# Mutations in a nanobody designed against a DUF5666 protein

The target was a DUF5666 domain-containing protein from a Gemmatimonadales bacterium.

Target sequence: MSKLLIGAGVLTGALHHGWADYDSDRAFTLEGTIRKVEYVNPHVLVQVRPAADTTRIWLAVLAPPSRMTRRGLPQDSVRVGQSATLYGYPHREHSDEMRTERITIGDRTTELR

Starting nanobody, numbered sequentially: QVQLVESGGGLVQPGGSLRLSCAASGITSGGYSAGWYRQAPGKQRELVARSLGEGFIKYADSVKGRFTISRDNDKSTVYLQMNSLKPEDTAVYYCNIKVPGGDDDDEYESWGQGTQVTVSS

Predicted complex (target, then binder):
């Protein structure tokens, strides 16, 4: 649990867990097509167009590049046009945003947490 | 530690433009998420724009089409270009940056001190 500190003339950062902004009580699965990929720190990011509702675009937060690569998902293995199934948690405040615990591309499911 | 310095605020007439800058120092990871928030007197702080990566940008509905968030990664600087300013945009604007903070998916979140934007005829 991090506390935001706003001081006069000097700003201090707070360390907090990145999962705290996502609601782990509302886990869900998103199936769709990857529309955009940024393989960057602090997390690899994908846009997913849901198969069930093609009028929406979800932002899905994956793992950091080092973890993605270590778990068998290097940069060129996650590409625009791939079908993916993502299991994770929705953002508590921002609609159509999720943090991803596992991702399935083709026959392979990769744990990201 | 990441330190943030905002600049570019001021007094402007309705219809005018301002460009806010947020210079970050102490970023060593090569990447970061950034956002701009604002708070008017007596109101809660609200999102204006956020950039999770260079291509993953969201805007508040009230500023869409008028404001543009951007970044210069070589300078570790985040910008907010504000065009067609309205009196309703009057607020203190705060920069927010998140970088990897540690081993267990931790993030280090930093906030600027804020810069005042006043739109008045």
């Amino acid at each position: 649990m991090s506390k935001l500190l706003i001081g006069a003339g000097v700003l201090t950062g707070a360390l907090h867990h990145g999962w705290a902004d996502y609601d782990s009580d509302r886990a869900f699965t998103l199936e769709g097509t990857i529309r955009k990929v940024e393989y960057v720190n602090p997390h690899v990011l994908v846009q997913v167009r849901p198969a069930a509702d093609t009028t929406r675009i979800w932002l899905a937060v994956l793992a950091p590049p080092s973890r993605m690569t270590r778990r068998g998902l290097p940069q060129d293995s996650v590409r625009v046009g791939q079908s993916a199934t993502l299991y994770g948690y929705p953002h508590r405040e921002h609609s159509d945003e999720m943090r991803t615990e596992r991702i399935t591309i083709g026959d392979r499911t990769t744990e990201l947490r | 530690q990441v330190q943030l310095v905002e600049s570019g605020g001021g007094l402007v007439q309705p219809g005018g433009s301002l460009r806010l800058s947020c210079a970050a120092s102490g970023i060593t990871s090569g990447g970061y998420s950034a956002g701009w928030y604002r708070q008017a007197p007596g109101k809660q702080r609200e999102l204006v724009a956020r950039s999770l990566g260079e291509g993953f940008i969201k805007y508040a509905d009230s500023v869409k089409g008028r404001f543009t968030i951007s970044r210069d990664n070589d300078k570790s600087t985040v910008y907010l270009q504000m065009n067609s300013l309205k009196p309703e945009d009057t607020a203190v604007y705060y920069c927010n940056i998140k970088v990897p903070g540690g081993d267990d998916d931790d993030e280090y979140e930093s906030w600027g001190q804020g810069t005042q934007v006043t739109v008045s005829s």

All structures and binding effects described here were computed, not measured.

## Glycine 55 to serine

In the binder's CDR2, Gly55 formed backbone hydrogen bonds with target Lys36 and Glu38. Predicted affinity rose with serine, and this candidate became the incumbent. Ser55 kept those bonds and added a side-chain hydrogen bond to Glu38, whose carboxylate is a good partner for a hydroxyl. That bond probably helped, as may new contacts between binder Leu52 and target Leu45 and Leu59.

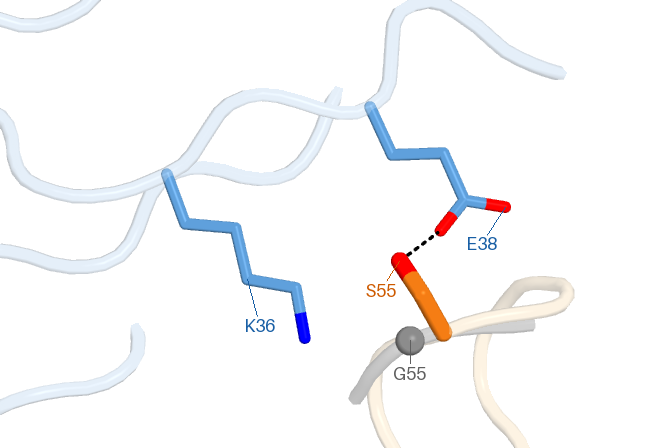
Glycine 55 to serine beside target Lys36 and Glu38, with the old residue gray, the new one orange and target residues blue. The close-ups each come from a single predicted structure, whose polar contacts are dashed; only those that persist from model to model count as bonds in the text.

## Lysine 98 to tyrosine, glycine 101 to serine, aspartate 103 to asparagine

In CDR3, Lys98 formed a salt bridge with target Asp21, while Gly101 and Asp103 grazed target Leu15 and Arg67, respectively. The candidate scored below the incumbent. Tyr98 lay against target His16 and hydrogen-bonded to Asp21, Ser101 remained peripheral, and Asn103 had no lasting contact. Losing the salt bridge was a plausible cause, although the mutations were not separated.

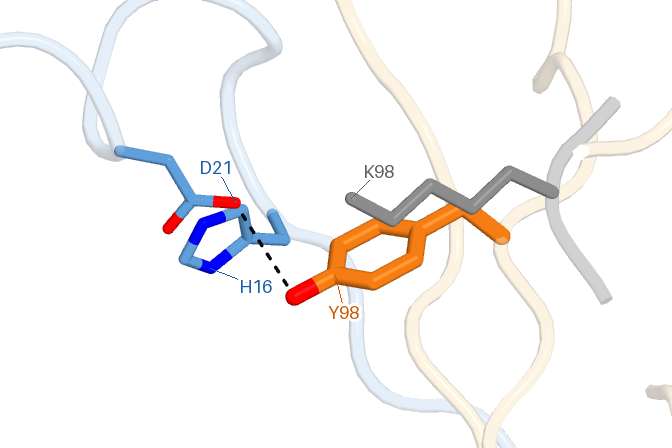
Lysine 98 to tyrosine, with target His16 and Asp21.

## Aspartate 105 to glutamate

Asp105 in CDR3 paired with target Arg67. Glutamate was predicted to be tolerated, and the incumbent stayed. The longer side chain bridged target Arg67 and Arg99 and touched Pro64, but binder Asp104 and Tyr108 lost hydrogen bonds to the target. The gains and losses may have canceled.

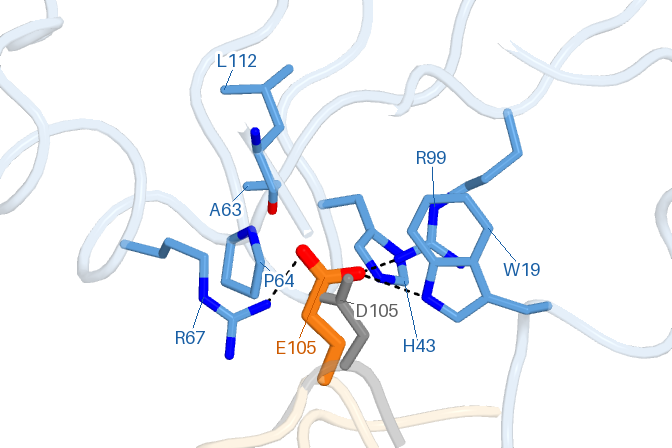
Aspartate 105 to glutamate, with target residues including Pro64, Arg67 and Arg99.

## Tyrosine 32 to phenylalanine, lysine 58 to arginine, aspartate 104 to glutamate

Tyr32 in CDR1 brushed target Asn41 and Pro42, Lys58 in CDR2 brushed target Ser95, and Asp104 in CDR3 made a backbone hydrogen bond with target Arg67. Together the mutations were predicted to stabilize the complex, and all were carried forward.

Phe32 stayed marginal. Arg58 rested against target His94, hydrogen-bonded to the Ser95 backbone and formed a salt bridge with Glu97. Glu104 kept the backbone bond and added salt bridges with target Arg67 and Arg70. Longer charged side chains probably reached their partners more easily, but this candidate could not apportion the gain.

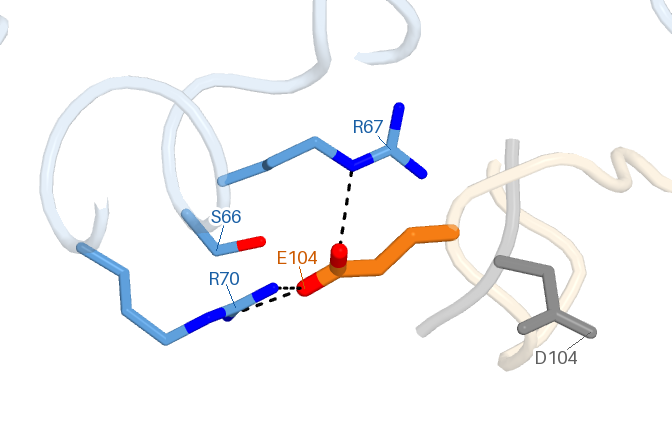
Aspartate 104 to glutamate, with target Ser66, Arg67 and Arg70.

## Glutamate 107 to phenylalanine

Glu107 in CDR3 bonded backbone to backbone with target His16 and lay against His16 and Gly18. Predicted affinity fell with phenylalanine, so it was discarded. Phe107 retained the same contacts and binder Asp105 gained others, leaving the decline unexplained by contacts.

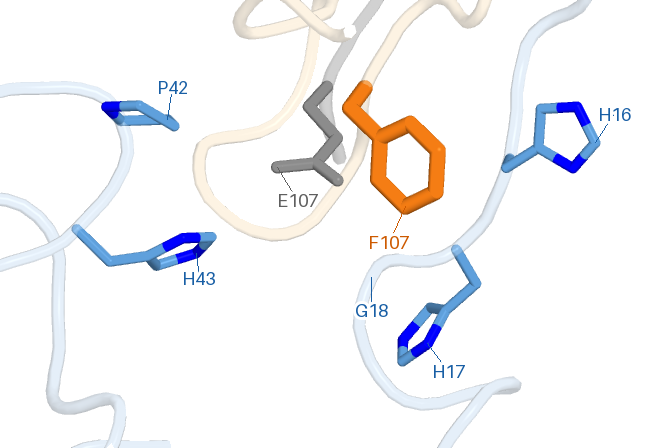
Glutamate 107 to phenylalanine, with target residues including His16, Gly18 and His43.

## Phenylalanine 56 to tryptophan

Phe56 in CDR2 covered a patch of target strands formed by Lys36, Glu38, Leu45, Val46, Gln47 and Leu59. The tryptophan candidate scored level with the incumbent and was not adopted. The larger ring kept Gln47 and Leu59 but otherwise moved toward target Ile57 and Glu97, hydrogen-bonding to the latter. These contacts apparently compensated for those it gave up.

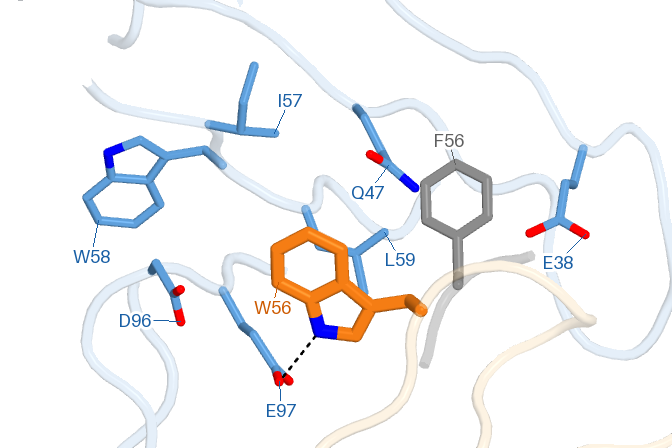
Phenylalanine 56 to tryptophan, with target residues including Gln47, Ile57, Leu59 and Glu97.

## Serine 33 to glycine

Ser33 in CDR1 sat against target Pro42. Glycine left predicted affinity essentially unchanged, and serine was retained. Gly33 only skimmed Pro42, suggesting that this small contact mattered little or was offset by nearby adjustments.

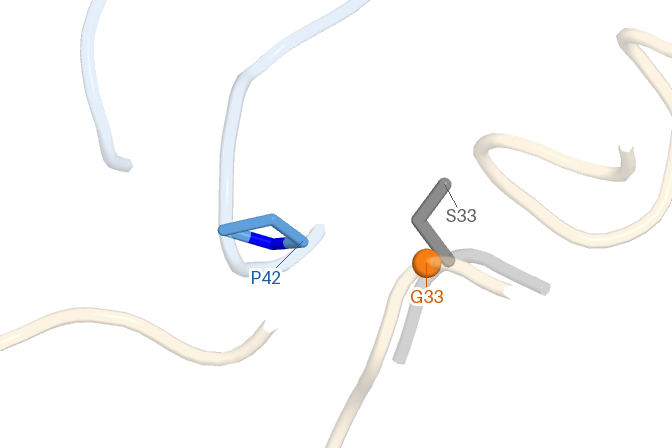
Serine 33 to glycine, with target Pro42.

## Leucine 52 to serine, phenylalanine 56 to aspartate, aspartate 105 to tryptophan

Leu52 contacted target Leu45 and Leu59, Phe56 covered the same patch, and Asp105 paired with target Arg67. This combination was predicted to be severely damaging and was rejected. The binder could not be placed reliably, so no new contacts could be assigned. Polar residues facing the target's leucines, a carboxylate near its Glu38 and the loss of an arginine partner could each have contributed.

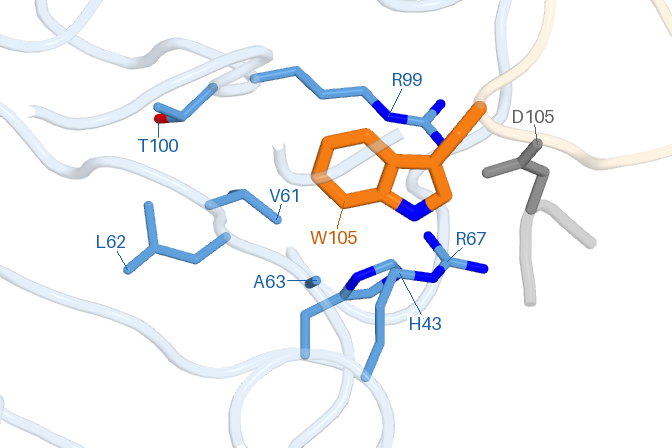
Aspartate 105 to tryptophan, with target residues including His43, Arg67 and Arg99.

## Serine 29 to glutamine

Ser29 in CDR1 made a backbone hydrogen bond with target Asn41. Glutamine was predicted to be neutral and was not kept. Gln29 had no persistent contact, but binder Gly30 took over the bond to Asn41, which may explain the tolerance.

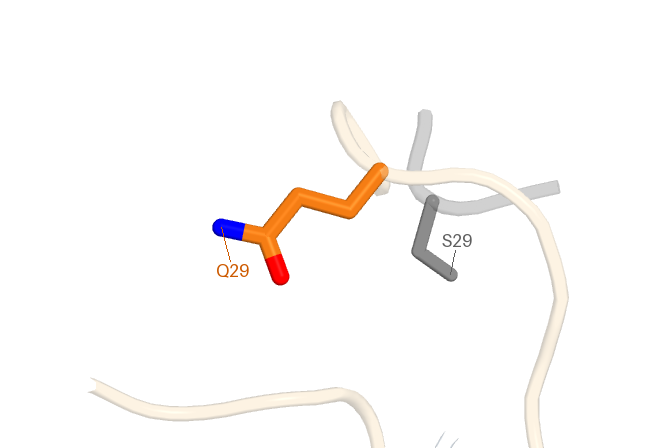
Serine 29 to glutamine, with no target residue close enough to be drawn.

## Serine 55 to glycine, arginine 58 to lysine, glutamate 104 to threonine

Ser55 hydrogen-bonded to target Lys36 and Glu38, Arg58 engaged target His94, Ser95 and Glu97, and Glu104 bridged target Arg67 and Arg70. The candidate was predicted to bind more weakly than the incumbent, which remained. The binder shifted, Gly55 kept only its backbone bonds, and Lys58 and Thr104 made glancing contacts. Binder Asp103 picked up Arg70, but this apparently did not make up for the combined losses.

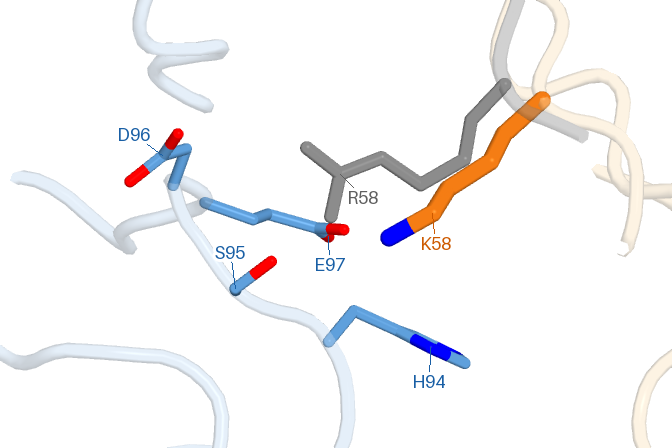
Arginine 58 to lysine, with target His94, Ser95, Asp96 and Glu97.

## Valine 99 to tyrosine

Binder Val99 in CDR3 lay at the fringe of target Pro42. Tyrosine scored about the same and was not carried forward. Its ring only grazed target Ala14 and Pro42, so the added bulk seemed to find little use.

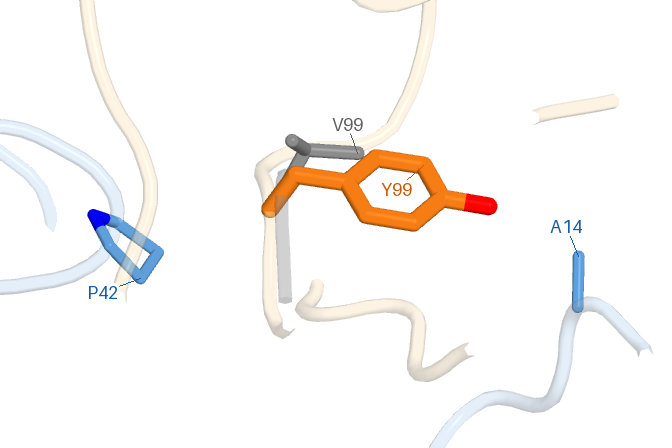
Valine 99 to tyrosine, with target Ala14 and Pro42.

## Arginine 58 to glutamine, lysine 98 to serine, glutamate 107 to arginine

Arg58 and Lys98 formed salt bridges with target Glu97 and Asp21, respectively, and Glu107 lay along target His16 and Gly18. Predicted affinity fell sharply, and the incumbent stood. In a shifted pose, Gln58 scarcely reached target His94 and Ser98 had no stable partner. Arg107 kept the His16 backbone bond and took over Asp21. The lost charge pairs probably outweighed this replacement, though Arg107 may itself have been unfavorable.

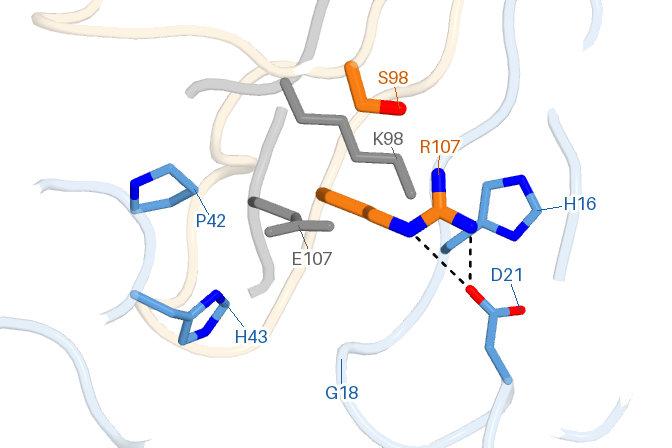
Glutamate 107 to arginine and lysine 98 to serine, with target residues including His16 and Asp21.

## Serine 55 to threonine

Ser55 bonded to target Lys36 and Glu38 through backbone contacts, and to Glu38 through its hydroxyl. Threonine was predicted to be advantageous and entered the incumbent. It made the same bonds, while some binder contacts with target His94 and Ser95 disappeared, so contacts did not explain the gain. Threonine's branched side chain favors extended backbones and may have steadied this segment against the target strand.

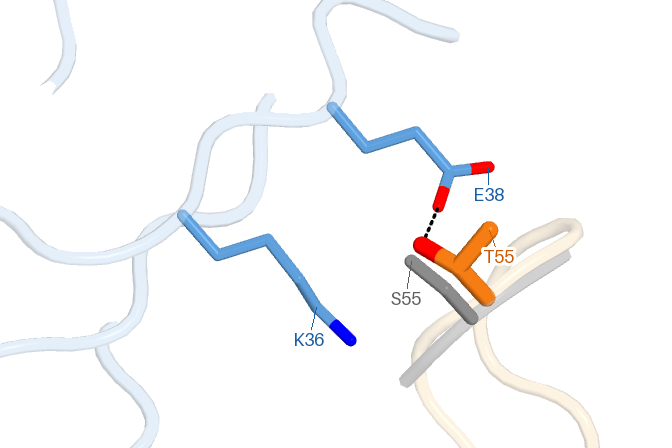
Serine 55 to threonine, with target Lys36 and Glu38.

## Leucine 52 to valine

Leu52 in CDR2 rested on target Leu59. Valine was predicted to destabilize the complex greatly and was rejected. Val52 touched both target Leu45 and Leu59, but binder Thr55 lost its bond to Lys36, and Phe56 lost contact with Lys36 and Glu38. Leucine's length and shape may therefore have held the rest of CDR2 in position.

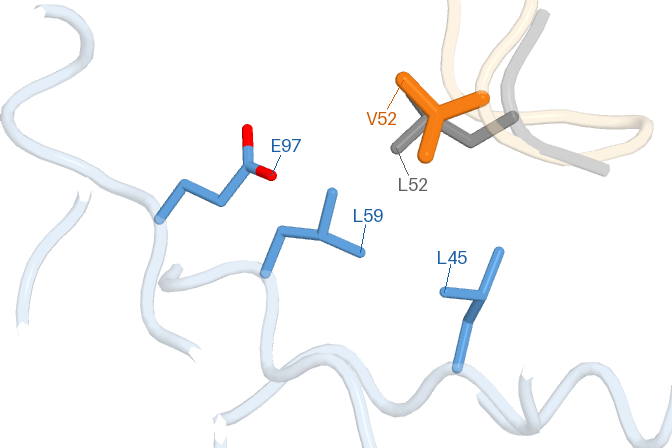
Leucine 52 to valine, with target Leu45, Leu59 and Glu97.

## Glutamate 104 to glutamine

Glu104 formed salt bridges with target Arg67 and Arg70 and a backbone bond with Arg67. With glutamine, the binder was predicted to bind more weakly, so glutamate stayed. Gln104 kept only a faint contact with Arg67. Because the side chains are nearly identical in size, the result pointed to negative charge as the useful feature.

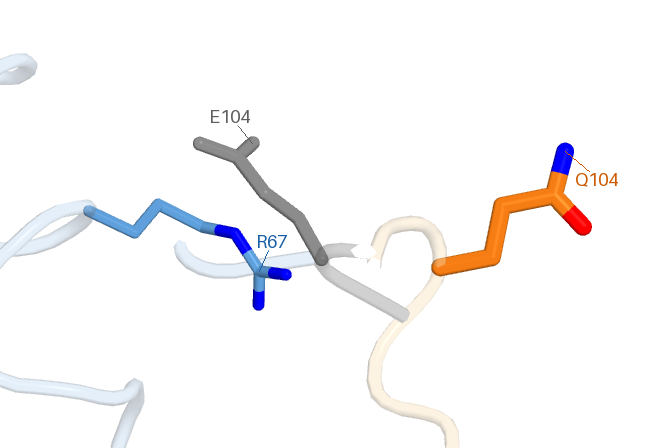
Glutamate 104 to glutamine beside target Arg67, with the old binder overlaid on the new pose.

## Glycine 31 to phenylalanine, threonine 55 to isoleucine, phenylalanine 56 to tyrosine

Gly31 in CDR1 skirted target Asn41, Thr55 bonded to target Lys36 and Glu38, and Phe56 covered the patch around target Leu45. The candidate scored far below the incumbent and was dropped. The binder moved, and Phe31 found no steady partner. Ile55, which lacks a hydroxyl, occupied much of the former Phe56 site, while Tyr56 lay against target Leu59 and Glu97. This CDR2 rearrangement was a likely cause, but no single mutation could be blamed.

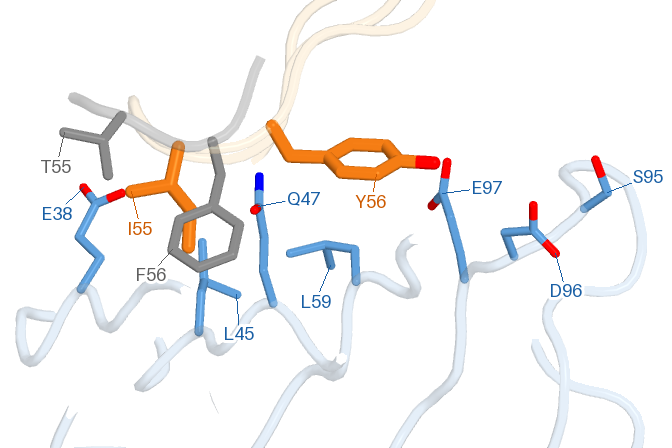
Phenylalanine 56 to tyrosine and threonine 55 to isoleucine, with target residues including Glu38, Leu45, Leu59 and Glu97.

## Glutamate 107 to tyrosine

In this incumbent, Glu107 bonded to the backbone of target His16 and also touched and hydrogen-bonded to His43. Tyrosine was predicted to be damaging and was not retained. Tyr107 kept the backbone bond but left His43 for His16 and Gly18. Phenylalanine had also scored lower without any His43 bond to lose, suggesting a broader preference for an acid over an aromatic ring.

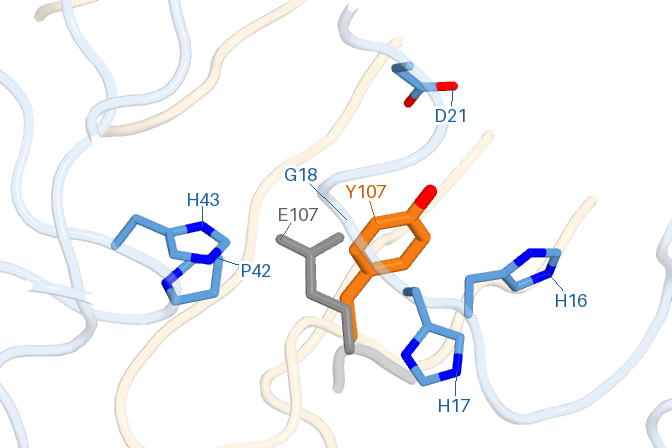
Glutamate 107 to tyrosine, with target residues including His16, Gly18 and His43.

## The final design and what the target favored

The best design carried tyrosine 32 to phenylalanine, glycine 55 to threonine, lysine 58 to arginine and aspartate 104 to glutamate. It was predicted to bind far more tightly than the starting nanobody, with a confidently modelled interface.

Final sequence: QVQLVESGGGLVQPGGSLRLSCAASGITSGGFSAGWYRQAPGKQRELVARSLGETFIRYADSVKGRFTISRDNDKSTVYLQMNSLKPEDTAVYYCNIKVPGGDEDDEYESWGQGTQVTVSS

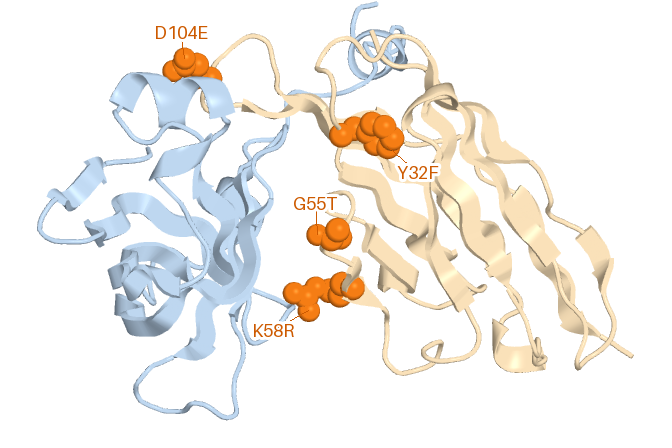
The final complex, with the target pale blue, the binder pale orange and side chains that differ from the start as orange spheres.

In CDR2, the predictions favored a small hydroxyl residue at 55, preferably threonine, bonded to target Lys36 and Glu38. They also favored leucine at 52 against target Leu59 and an aromatic ring at 56 over the Leu45 and Leu59 patch, where phenylalanine and tryptophan scored alike.

Elsewhere they favored complementary charge: glutamate at 104 for target Arg67 and Arg70, and either acid at 105 for Arg67. Arginine at 58 for target Glu97 and lysine at 98 for target Asp21 were supported only by combined mutations. Glutamate was preferred at 107, alongside target His16 and His43, while binder positions 29, 33 and 99 tolerated the substitutions tried.

The predictions argued against shortening Leu52, neutralizing Glu104, placing an aromatic ring at 107, or making combined changes that stripped the CDR2 hydrophobic contacts or several salt bridges.